# Designing an antibody Fv against a HicA family toxin

Lysines and arginines crowd this site on a HicA family toxin, from a type II toxin-antitoxin system, alongside a tryptophan and several loops. A binder must accommodate charge, greasy surface and backbone polar groups together. All structures and mutation effects here are computed predictions, not measurements.

Target: MSTSEFIEEVKKLGYKVRWSHKNVSKRKTKIQLFPSGKKQPIAWVFTNEMNSMRSLGVDNDLFELLVTYSLTPINQRGVT

Starting Fv: VH: EVQLVESGGVVVQPGGSLRLSCAASGFTFSITEMSWVRQAPGKGLEWVSLIGLTPDDTYYADSVKGRFTISRDNSKNSLYLQMSSLRAEDTALYYCASNTELINGVVIFGMGVWGKGTTVTVSS VL: DIQMTQSPSSLSASVGDRVTITCQASQVIDEDLNWYQQKPGKAPKLLIYDASSLHTGVPSRFSGSGSGTDFTFTISSLQPEDIATYYCQQYDNYPLTFGPGTKVDIK

A model of the two together, with the target as the first chain:
Amino acid sequence: MSTSEFIEEVKKLGYKVRWSHKNVSKRKTKIQLFPSGKKQPIAWVFTNEMNSMRSLGVDNDLFELLVTYSLTPINQRGVT
Amino acid sequence: EVQLVESGGVVVQPGGSLRLSCAASGFTFSITEMSWVRQAPGKGLEWVSLIGLTPDDTYYADSVKGRFTISRDNSKNSLYLQMSSLRAEDTALYYCASNTELINGVVIFGMGVWGKGTTVTVSS
Amino acid sequence: DIQMTQSPSSLSASVGDRVTITCQASQVIDEDLNWYQQKPGKAPKLLIYDASSLHTGVPSRFSGSGSGTDFTFTISSLQPEDIATYYCQQYDNYPLTFGPGTKVDIK
């Protein structure tokens, strides 16, 4: 699952998607996921790290997307 | 190959409305945050607005808030700026710019791609 | 809002000179600072991102340093093609803000 496919699938579920601009340690880049109309994220995933995601009580559909993307090899996540 | 092309700049009267367009090519537009930046004649750069990856993720400079609306259409690789209640001080060259870039799997926040700009003149 | 200042507002130097431009933010912005070059009649070009990282294809005579509120941009050996206005820009918080620019000319 590429980064652009992941972003599109999460948007189809109705979540707001944002790049984190505050990658202050270890050059880790993360995508933050927000419920519609909320300012606090309920999940995030690191684009340049395997098996690295966090969630706060998300439903099964979102959780499966987070896991699928997190298990995708970094070199297969490219842009497209 | 990476390219941004602005259009829609014209002479318009105070209080008028205008829509700027920006066509993107050569990069993955749907994962790229986009900005409008303007430059008044003989002046410096002024950031105007940014749109993130979702339609409601928008930010504005105080000088344009409530008058300008940024939007995007990912199916057309296009960025828009709807301007209303135009004032003389909105006279500027308006640039379209990318605001994020993926470098070796890391996103950087910087305007790496710029168009040539489109001129908006607000005059009686 | 984060206000950005630059010093000097303009300078003239000879080919081969070391040129130094400073930029100050009104509050701590960590390393969330970019430098742009704008040649006369052209669109700006990103030179430095994250305070010190060279953008792709930028010559090594350009460099940036600093963290927090005080930042420095350096051209180690000024070339004729470096005639431009240089802008710093913070991205720590919205609204994004540019410095007022530093005009660099050749003597």
């Amino acid at each position: 699952m590429s980064t652009s496919e992941f972003i599109e699938e999460v948007k189809k579920l109705g979540y707001k998607v944002r790049w984190s601009h505050k990658n202050v340690s270890k050059r880790k880049t993360k995508i933050q996921l927000f419920p519609s109309g909320k300012k606090q994220p309920i999940a995030w995933v690191f684009t340049n790290e395997m098996n690295s995601m966090r969630s706060l009580g998300v439903d099964n559909d979102l959780f499966e997307l987070l896991v699928t993307y997190s298990l995708t090899p970094i070199n297969q996540r490219g842009v497209t | 190959e990476v390219q941004l092309v602005e259009s829609g700049g014209v002479v318009v009267q105070p209080g008028g409305s205008l829509r700027l367009s920006c066509a993107a090519s050569g990069f993955t537009f749907s994962i790229t945050e986009m900005s409008w930046v303007r430059q008044a004649p003989g002046k410096g750069l002024e950031w105007v607005s940014l749109i993130g990856l979702t339609p409601d993720d928008t930010y504005y400079a105080d000088s344009v808030k409530g008058r300008f609306t940024i939007s995007r259409d990912n199916s057309k690789n296009s960025l828009y700026l709807q301007m209303s209640s135009l004032r003389a001080e909105d006279t500027a060259l308006y640039y379209c710019a990318s605001n994020t870039e993926l470098i070796n799997g890391v996103v950087i926040f910087g305007m790496g791609v710029w168009g040539k700009g489109t001129t908006v003149t607000v005059s009686s | 809002d984060i206000q950005m200042t630059q010093s000097p507002s303009s300078l003239s130097a000879s080919v081969g000179d070391r040129v130094t431009i400073t930029c100050q933010a009104s509050q701590v912005i960590d390393e969330d600072l970019n430098w742009y070059q704008q040649k006369p009649g052209k669109a700006p070009k990103l030179l430095i991102y994250d305070a010190s990282s060279l953008h792709t294809g930028v010559p090594s005579r350009f460099s940036g340093s600093g963290s927090g509120t005080d930042f420095t941009f350096t051209i180690s050996s000024l070339q004729p093609e470096d005639i431009a206005t240089y802008y710093c820009q913070q991205y720590d918080n919205y609204p994004l803000t540019f410095g007022p620019g530093t005009k660099v000319d050749i003597k």

Numbering is sequential along each chain. Binder residues are marked VH or VL, and unmarked residues are the target's. Each trial mutates the incumbent, the best design so far.

## Trial 1: VH L102M and VL Y94R

L to M at VH position 102 changes a residue grazing W19 and V79. Y to R at VL position 94 changes one without steady contact. Would this variant outbind the starting design?

Result: Yes, by prediction, and it becomes the incumbent. VH M102 packs against W19 and V79, while VL R94 brushes H21. Flexible methionine may fit better, though either mutation could be responsible.

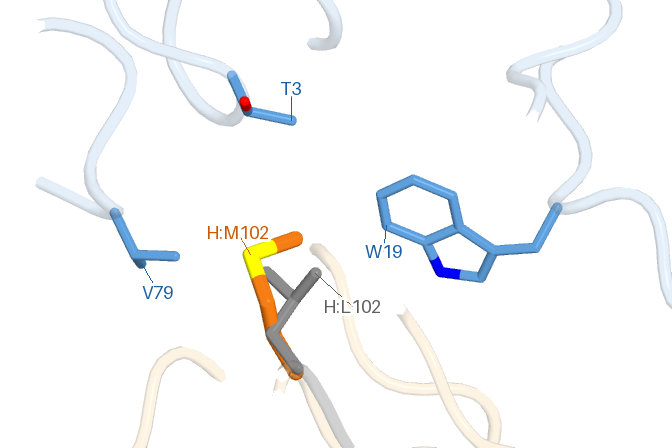
VH L102M beside T3, W19 and V79, with the old side chain gray, the new orange and target residues blue. Here and below, any dashes link polar atoms that lie close in one sampled model; some don't hold up in repeat predictions, and the text doesn't count them.

## Trial 2: VH D57Y and VL D92F

D to Y at VH position 57 and D to F at VL position 92 replace the salt-bridge partners of R18 and K22, respectively. Would you expect a less stable complex?

Result: Yes, it is predicted to be far less stable, with no reliable binding arrangement. Removing two acids facing basic residues is a plausible cause.

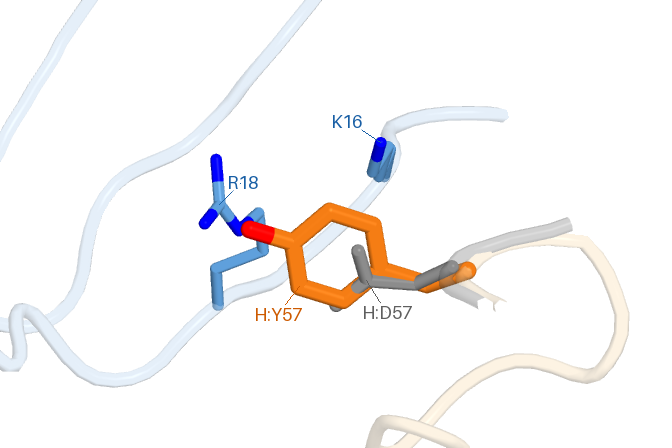
VH D57Y near K16 and R18, overlaid on the earlier pose.

## Trial 3: VH V107W

V to W at VH position 107 enlarges a residue that lies against W19 and T29 and hydrogen-bonds to T29 through its backbone. Is this worth pursuing?

Result: No, predicted binding is far worse, and the Fv's placement becomes uncertain. Tryptophan is probably too large for this space.

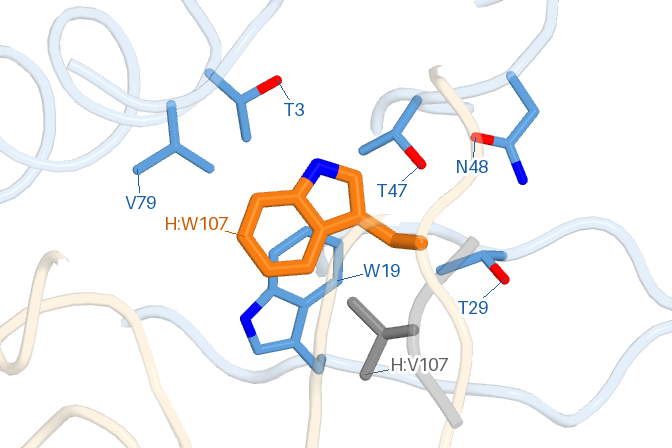
VH V107W among W19, T29, T47 and N48.

## Trial 4: VL E31W

E to W at VL position 31 replaces an acid that only skims K26. What happens to binding?

Result: Predicted binding falls sharply. VL W31 finds no lasting contact. K26 loses its salt bridge to VL D32 and hydrogen bond to VL Y91, and the VH G105 backbone bond to T47 goes too. Added bulk or lost charge may unsettle the surroundings of K26.

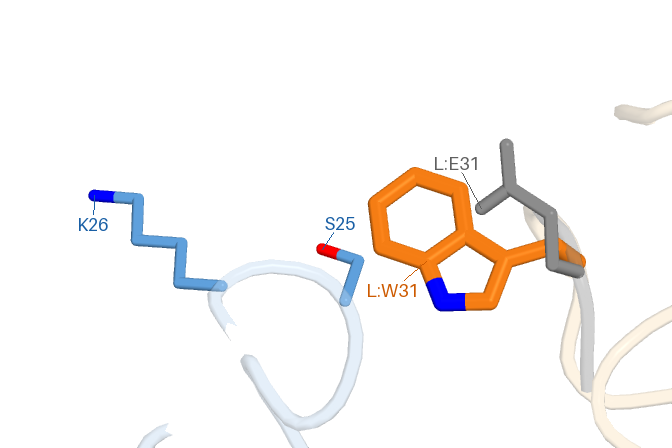
VL E31W near S25 and K26.

## Trial 5: VH G105N

G to N at VH position 105 adds a side chain where the backbone hydrogen-bonds to T47. Does the binder hold on any differently?

Result: Yes, it is predicted to hold better and becomes the incumbent. VH N105 keeps the T47 bond and adds one to the backbone of I74, which apparently outweighs a lost salt bridge between VL D50 and K26.

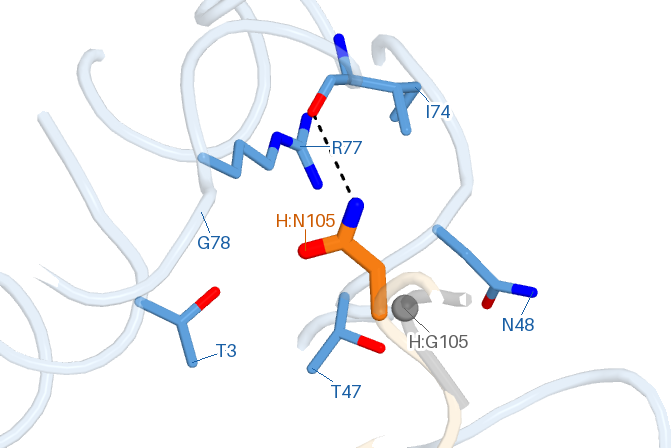
VH G105N near T47, I74, R77 and G78.

## Trial 6: VH S30G and VH M102N

S to G at VH position 30 trims a residue grazing K11, and M to N at VH position 102 replaces one resting on W19. The claim is that this outbinds the incumbent. Do you agree?

Result: Disagree; predicted binding is far worse, with no dependable pose. Asparagine may cover W19 poorly, although glycine could also loosen its loop.

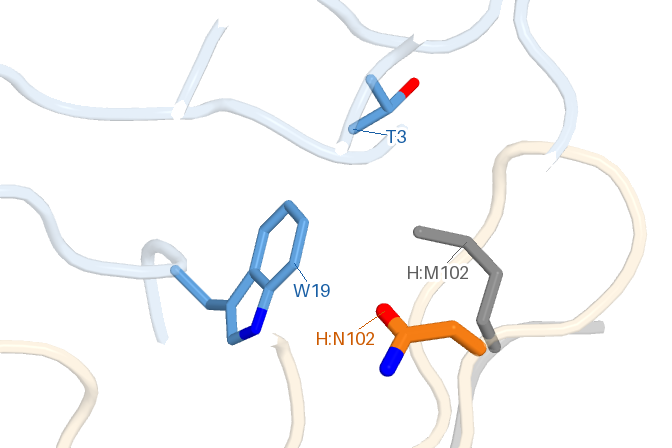
VH M102N near T3 and W19, overlaid on the earlier pose.

## Trial 7: VH T54Q and VH V107Q

T to Q at VH position 54 lengthens a residue touching K11 and K16. V to Q at VH position 107 alters the contact with W19 and T29. If built, would this beat the incumbent?

Result: Probably not; it is predicted to fall far short, without a convincing pose. Glutamine may be too long and polar beside W19, but the two effects cannot be separated.

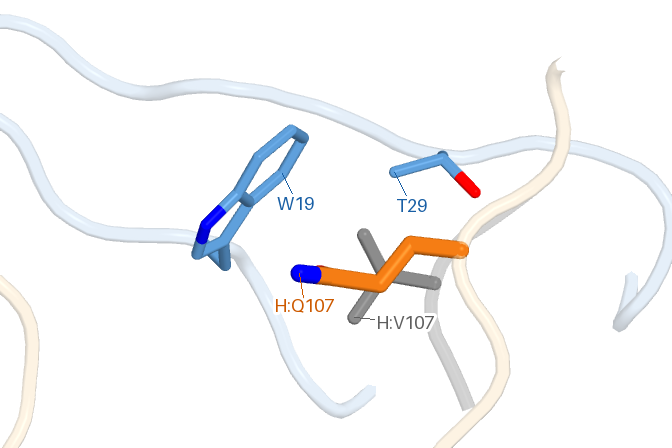
VH V107Q beside W19 and T29.

## Trial 8: VH V107E

V to E at VH position 107 puts an acid where valine meets W19 and T29. Should this destabilise the complex?

Result: Yes, severely by prediction, leaving no trustworthy pose. Burying a charge is probably costly. Together with the tryptophan and glutamine variants, this suggests a need for a compact, nonpolar residue.

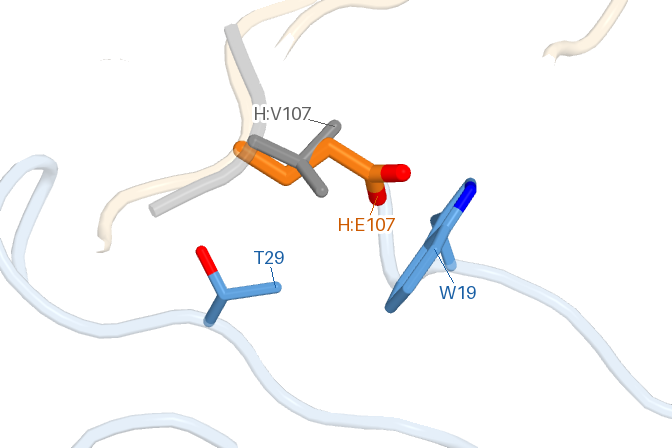
VH V107E near W19 and T29, overlaid on the earlier pose.

## Trial 9: VH E33F and VL R94L

E to F at VH position 33 changes a residue lying against W19. R to L at VL position 94 replaces one that now packs and hydrogen-bonds with H21. Does this pair merit pursuing?

Result: No, modelled binding is much weaker and the docking uncertain. Phenylalanine may crowd W19, and leucine cannot supply arginine's side-chain hydrogen bond.

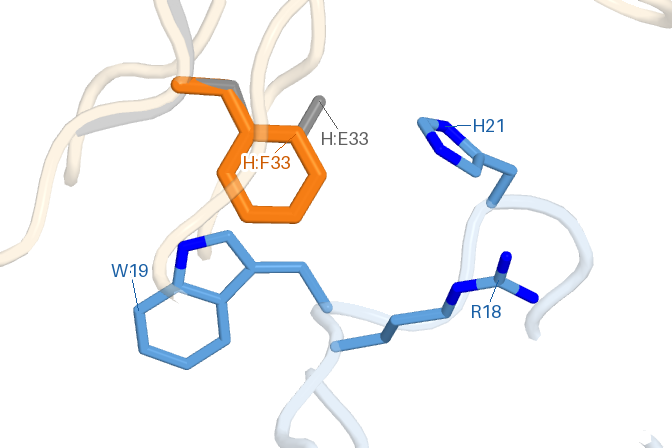
VH E33F near R18, W19 and H21, overlaid on the earlier pose.

## Trial 10: VH N105F and VL Y91W

N to F at VH position 105 replaces the partner of the I74 backbone. Y to W at VL position 91 replaces a hydrogen-bond partner of K26. How does binding respond?

Result: Predicted binding decreases. VH F105 keeps its backbone bond to T47 and lies against I74, R77 and G78, while VL W91 meets H21. The new packing seemingly fails to repay the lost hydrogen bonds.

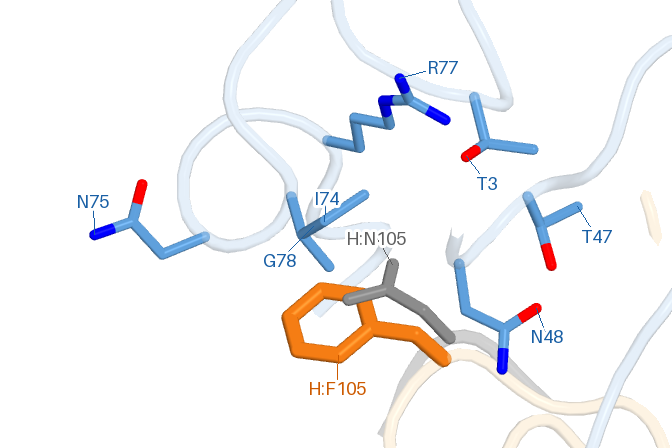
VH N105F near T47, I74, R77 and G78.

## Trial 11: VH D57K and VH Y59R

D to K at VH position 57 and Y to R at VH position 59 replace residues holding R18 by a salt bridge and a hydrogen bond. Does the grip change?

Result: Yes, the predicted grip is far weaker, and no clear pose emerges. The new positive charges probably repel R18.

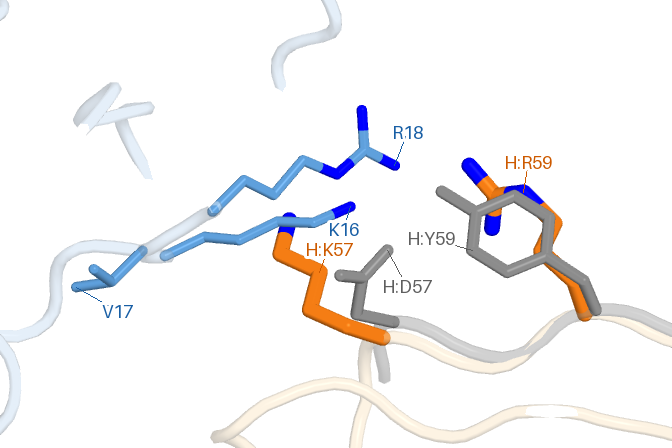
VH D57K and Y59R near K16, V17 and R18, overlaid on the earlier pose.

## Trial 12: VH G52L and VH P55D

G to L at VH position 52 and P to D at VH position 55 change residues without steady target contacts. The claim is that this outbinds the incumbent. Do you agree?

Result: Agree; predicted binding improves, making this the incumbent. VH L52 packs against R18, which VH D57 stops doing, and VH T54 gains a hydrogen bond to the V17 backbone. VH D55 makes no stable contact. Leucine may fill a gap, or losing proline may let the loop adjust.

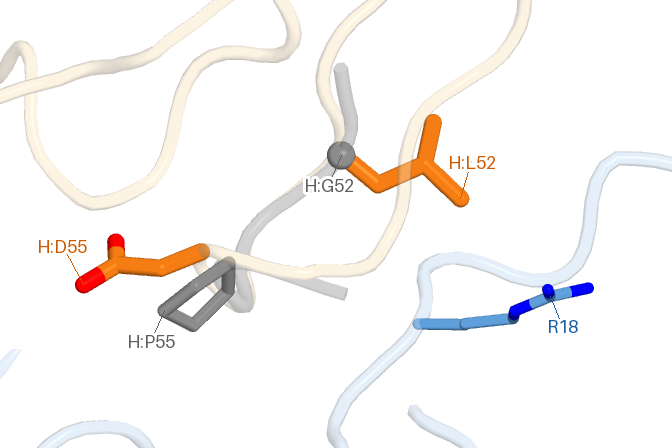
VH G52L and P55D near R18.

## Trial 13: VH Y59E and VL R94S

Y to E at VH position 59 replaces a hydrogen-bond partner of R18. R to S at VL position 94 replaces a residue bonded to H21 but close to the like-charged R18. Would this variant beat the incumbent?

Result: Probably not; they are predicted to be about even, so the incumbent stays. Neither new residue holds a contact, and the salt bridge from VL D92 to K22 disappears. Reduced repulsion near R18 may offset these losses.

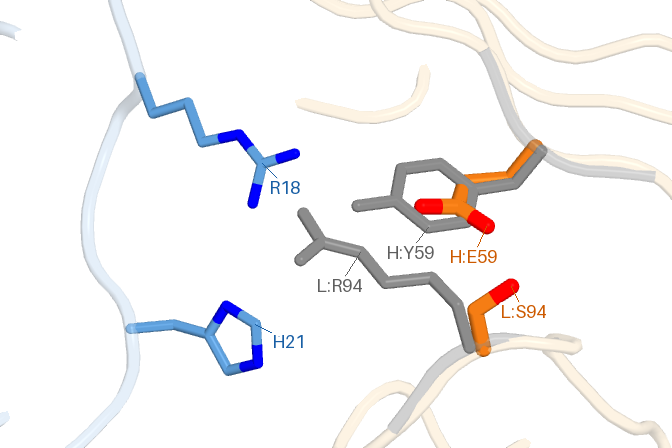
VL R94S and VH Y59E near R18 and H21.

## Trial 14: VH E33F and VH L52Y

E to F at VH position 33 and L to Y at VH position 52 put rings where the old residues touch W19 and R18, respectively. Would you expect destabilisation?

Result: Yes, a large one is predicted, with no credible pose. Crowding is plausible. Both variants containing VH F33 fare badly, though neither isolates it.

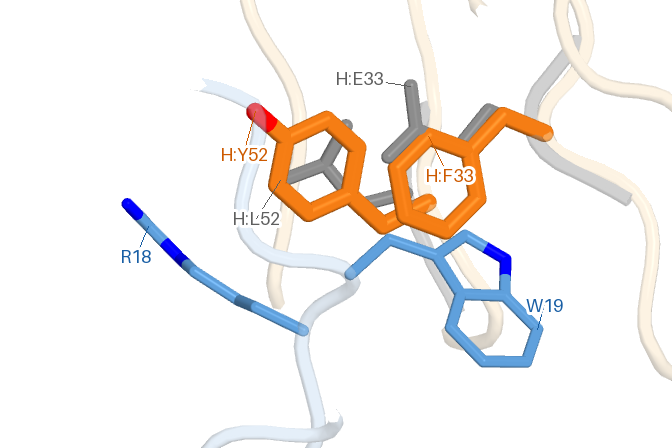
VH E33F and L52Y near R18 and W19, overlaid on the earlier pose.

## Trial 15: VH E33D and VL Y91N

E to D at VH position 33 shortens a residue touching W19. Y to N at VL position 91 shortens one hydrogen-bonded to K26. Is this worth taking further?

Result: Not for binding, which is predicted to be about unchanged; the incumbent stays. VH D33 only grazes W19, VL N91 loses contact, and VL D92 releases H21 and K22. New packing by VH I31 on W19 and VH L53 on I7 and V17 may compensate.

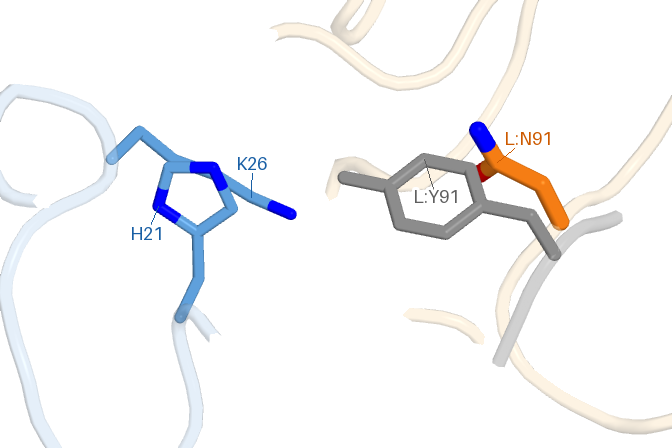
VL Y91N near H21 and K26.

## Trial 16: VH D57G and VL D50E

D to G at VH position 57 removes a side chain touching K16 and salt-bridged to R18. D to E at VL position 50 lengthens one against K26. What becomes of binding?

Result: Predicted binding drops steeply, and the pose is unresolved. Losing the R18 salt bridge is the likelier cause, though the longer acid may contribute.

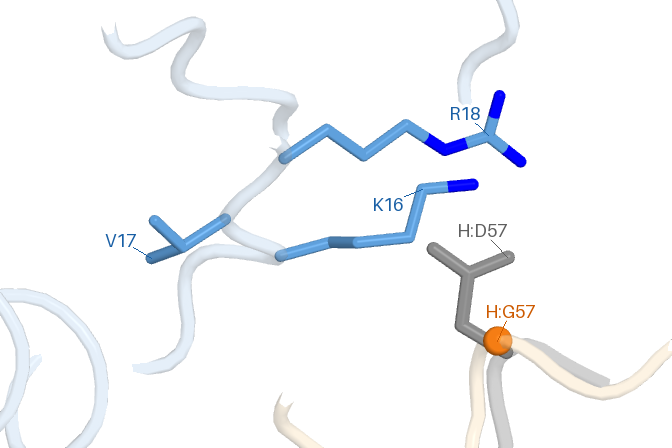
VH D57G near K16, V17 and R18, overlaid on the earlier pose.

## Trial 17: VH D57F

D to F at VH position 57 sets a ring in place of the acid that meets K16 and R18. Does the hold change?

Result: Yes, the predicted hold is far weaker. VH F57 packs against R18 and F34, and VH D56 gains a salt bridge to K16, but R18 loses its bonds to VH D57 and VH Y59. This single mutation suggests that packing cannot replace the charge pairing.

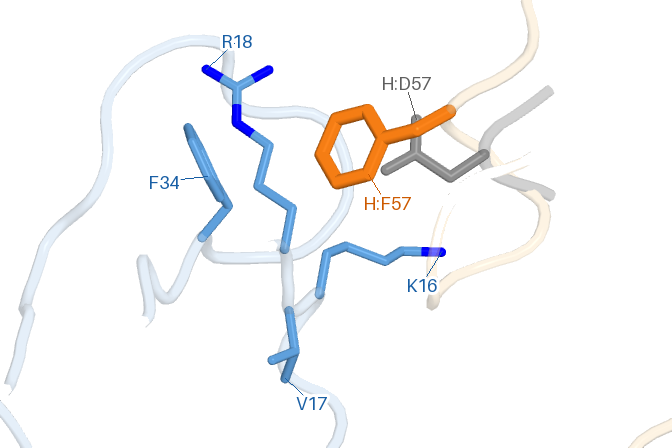
VH D57F among K16, V17, R18 and F34.

## What the target wants

The best design comes from trial 12 and carries VH G52L, P55D, L102M and G105N with VL Y94R. It has a confidently modelled interface and is predicted to bind far better than the start.

Final Fv: VH: EVQLVESGGVVVQPGGSLRLSCAASGFTFSITEMSWVRQAPGKGLEWVSLILLTDDDTYYADSVKGRFTISRDNSKNSLYLQMSSLRAEDTALYYCASNTEMINNVVIFGMGVWGKGTTVTVSS VL: DIQMTQSPSSLSASVGDRVTITCQASQVIDEDLNWYQQKPGKAPKLLIYDASSLHTGVPSRFSGSGSGTDFTFTISSLQPEDIATYYCQQYDNRPLTFGPGTKVDIK

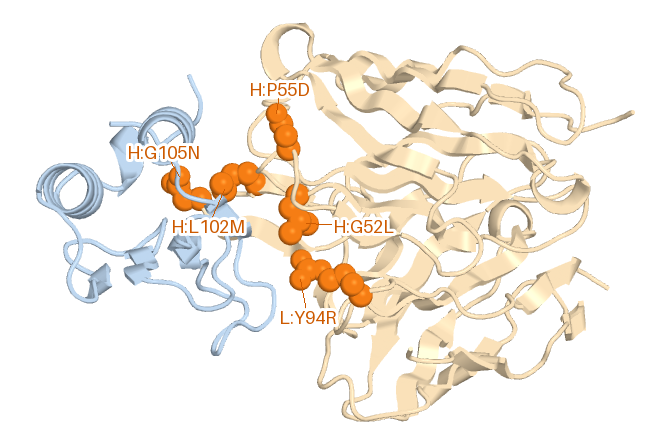
The final complex, with the target pale blue, the binder pale orange and changed side chains as orange spheres.

The predictions favor nonpolar cover for W19, from compact VH V107 and flexible VH M102. They favor aspartate at VH 57 facing R18, with leucine alongside at VH 52, and a hydrogen-bonding asparagine at VH 105 reaching the I74 backbone. Acidic VL E31 and D32 appear to suit the surroundings of K26. VH 59, VL 91 and VL 94 look more forgiving, as does a shorter acid at VH 33, although these are tested only in pairs.

The predictions argue against removing or reversing the charge at VH 57, bulky or polar residues at VH 107, tryptophan at VL 31 and, less certainly, phenylalanine at VH 33.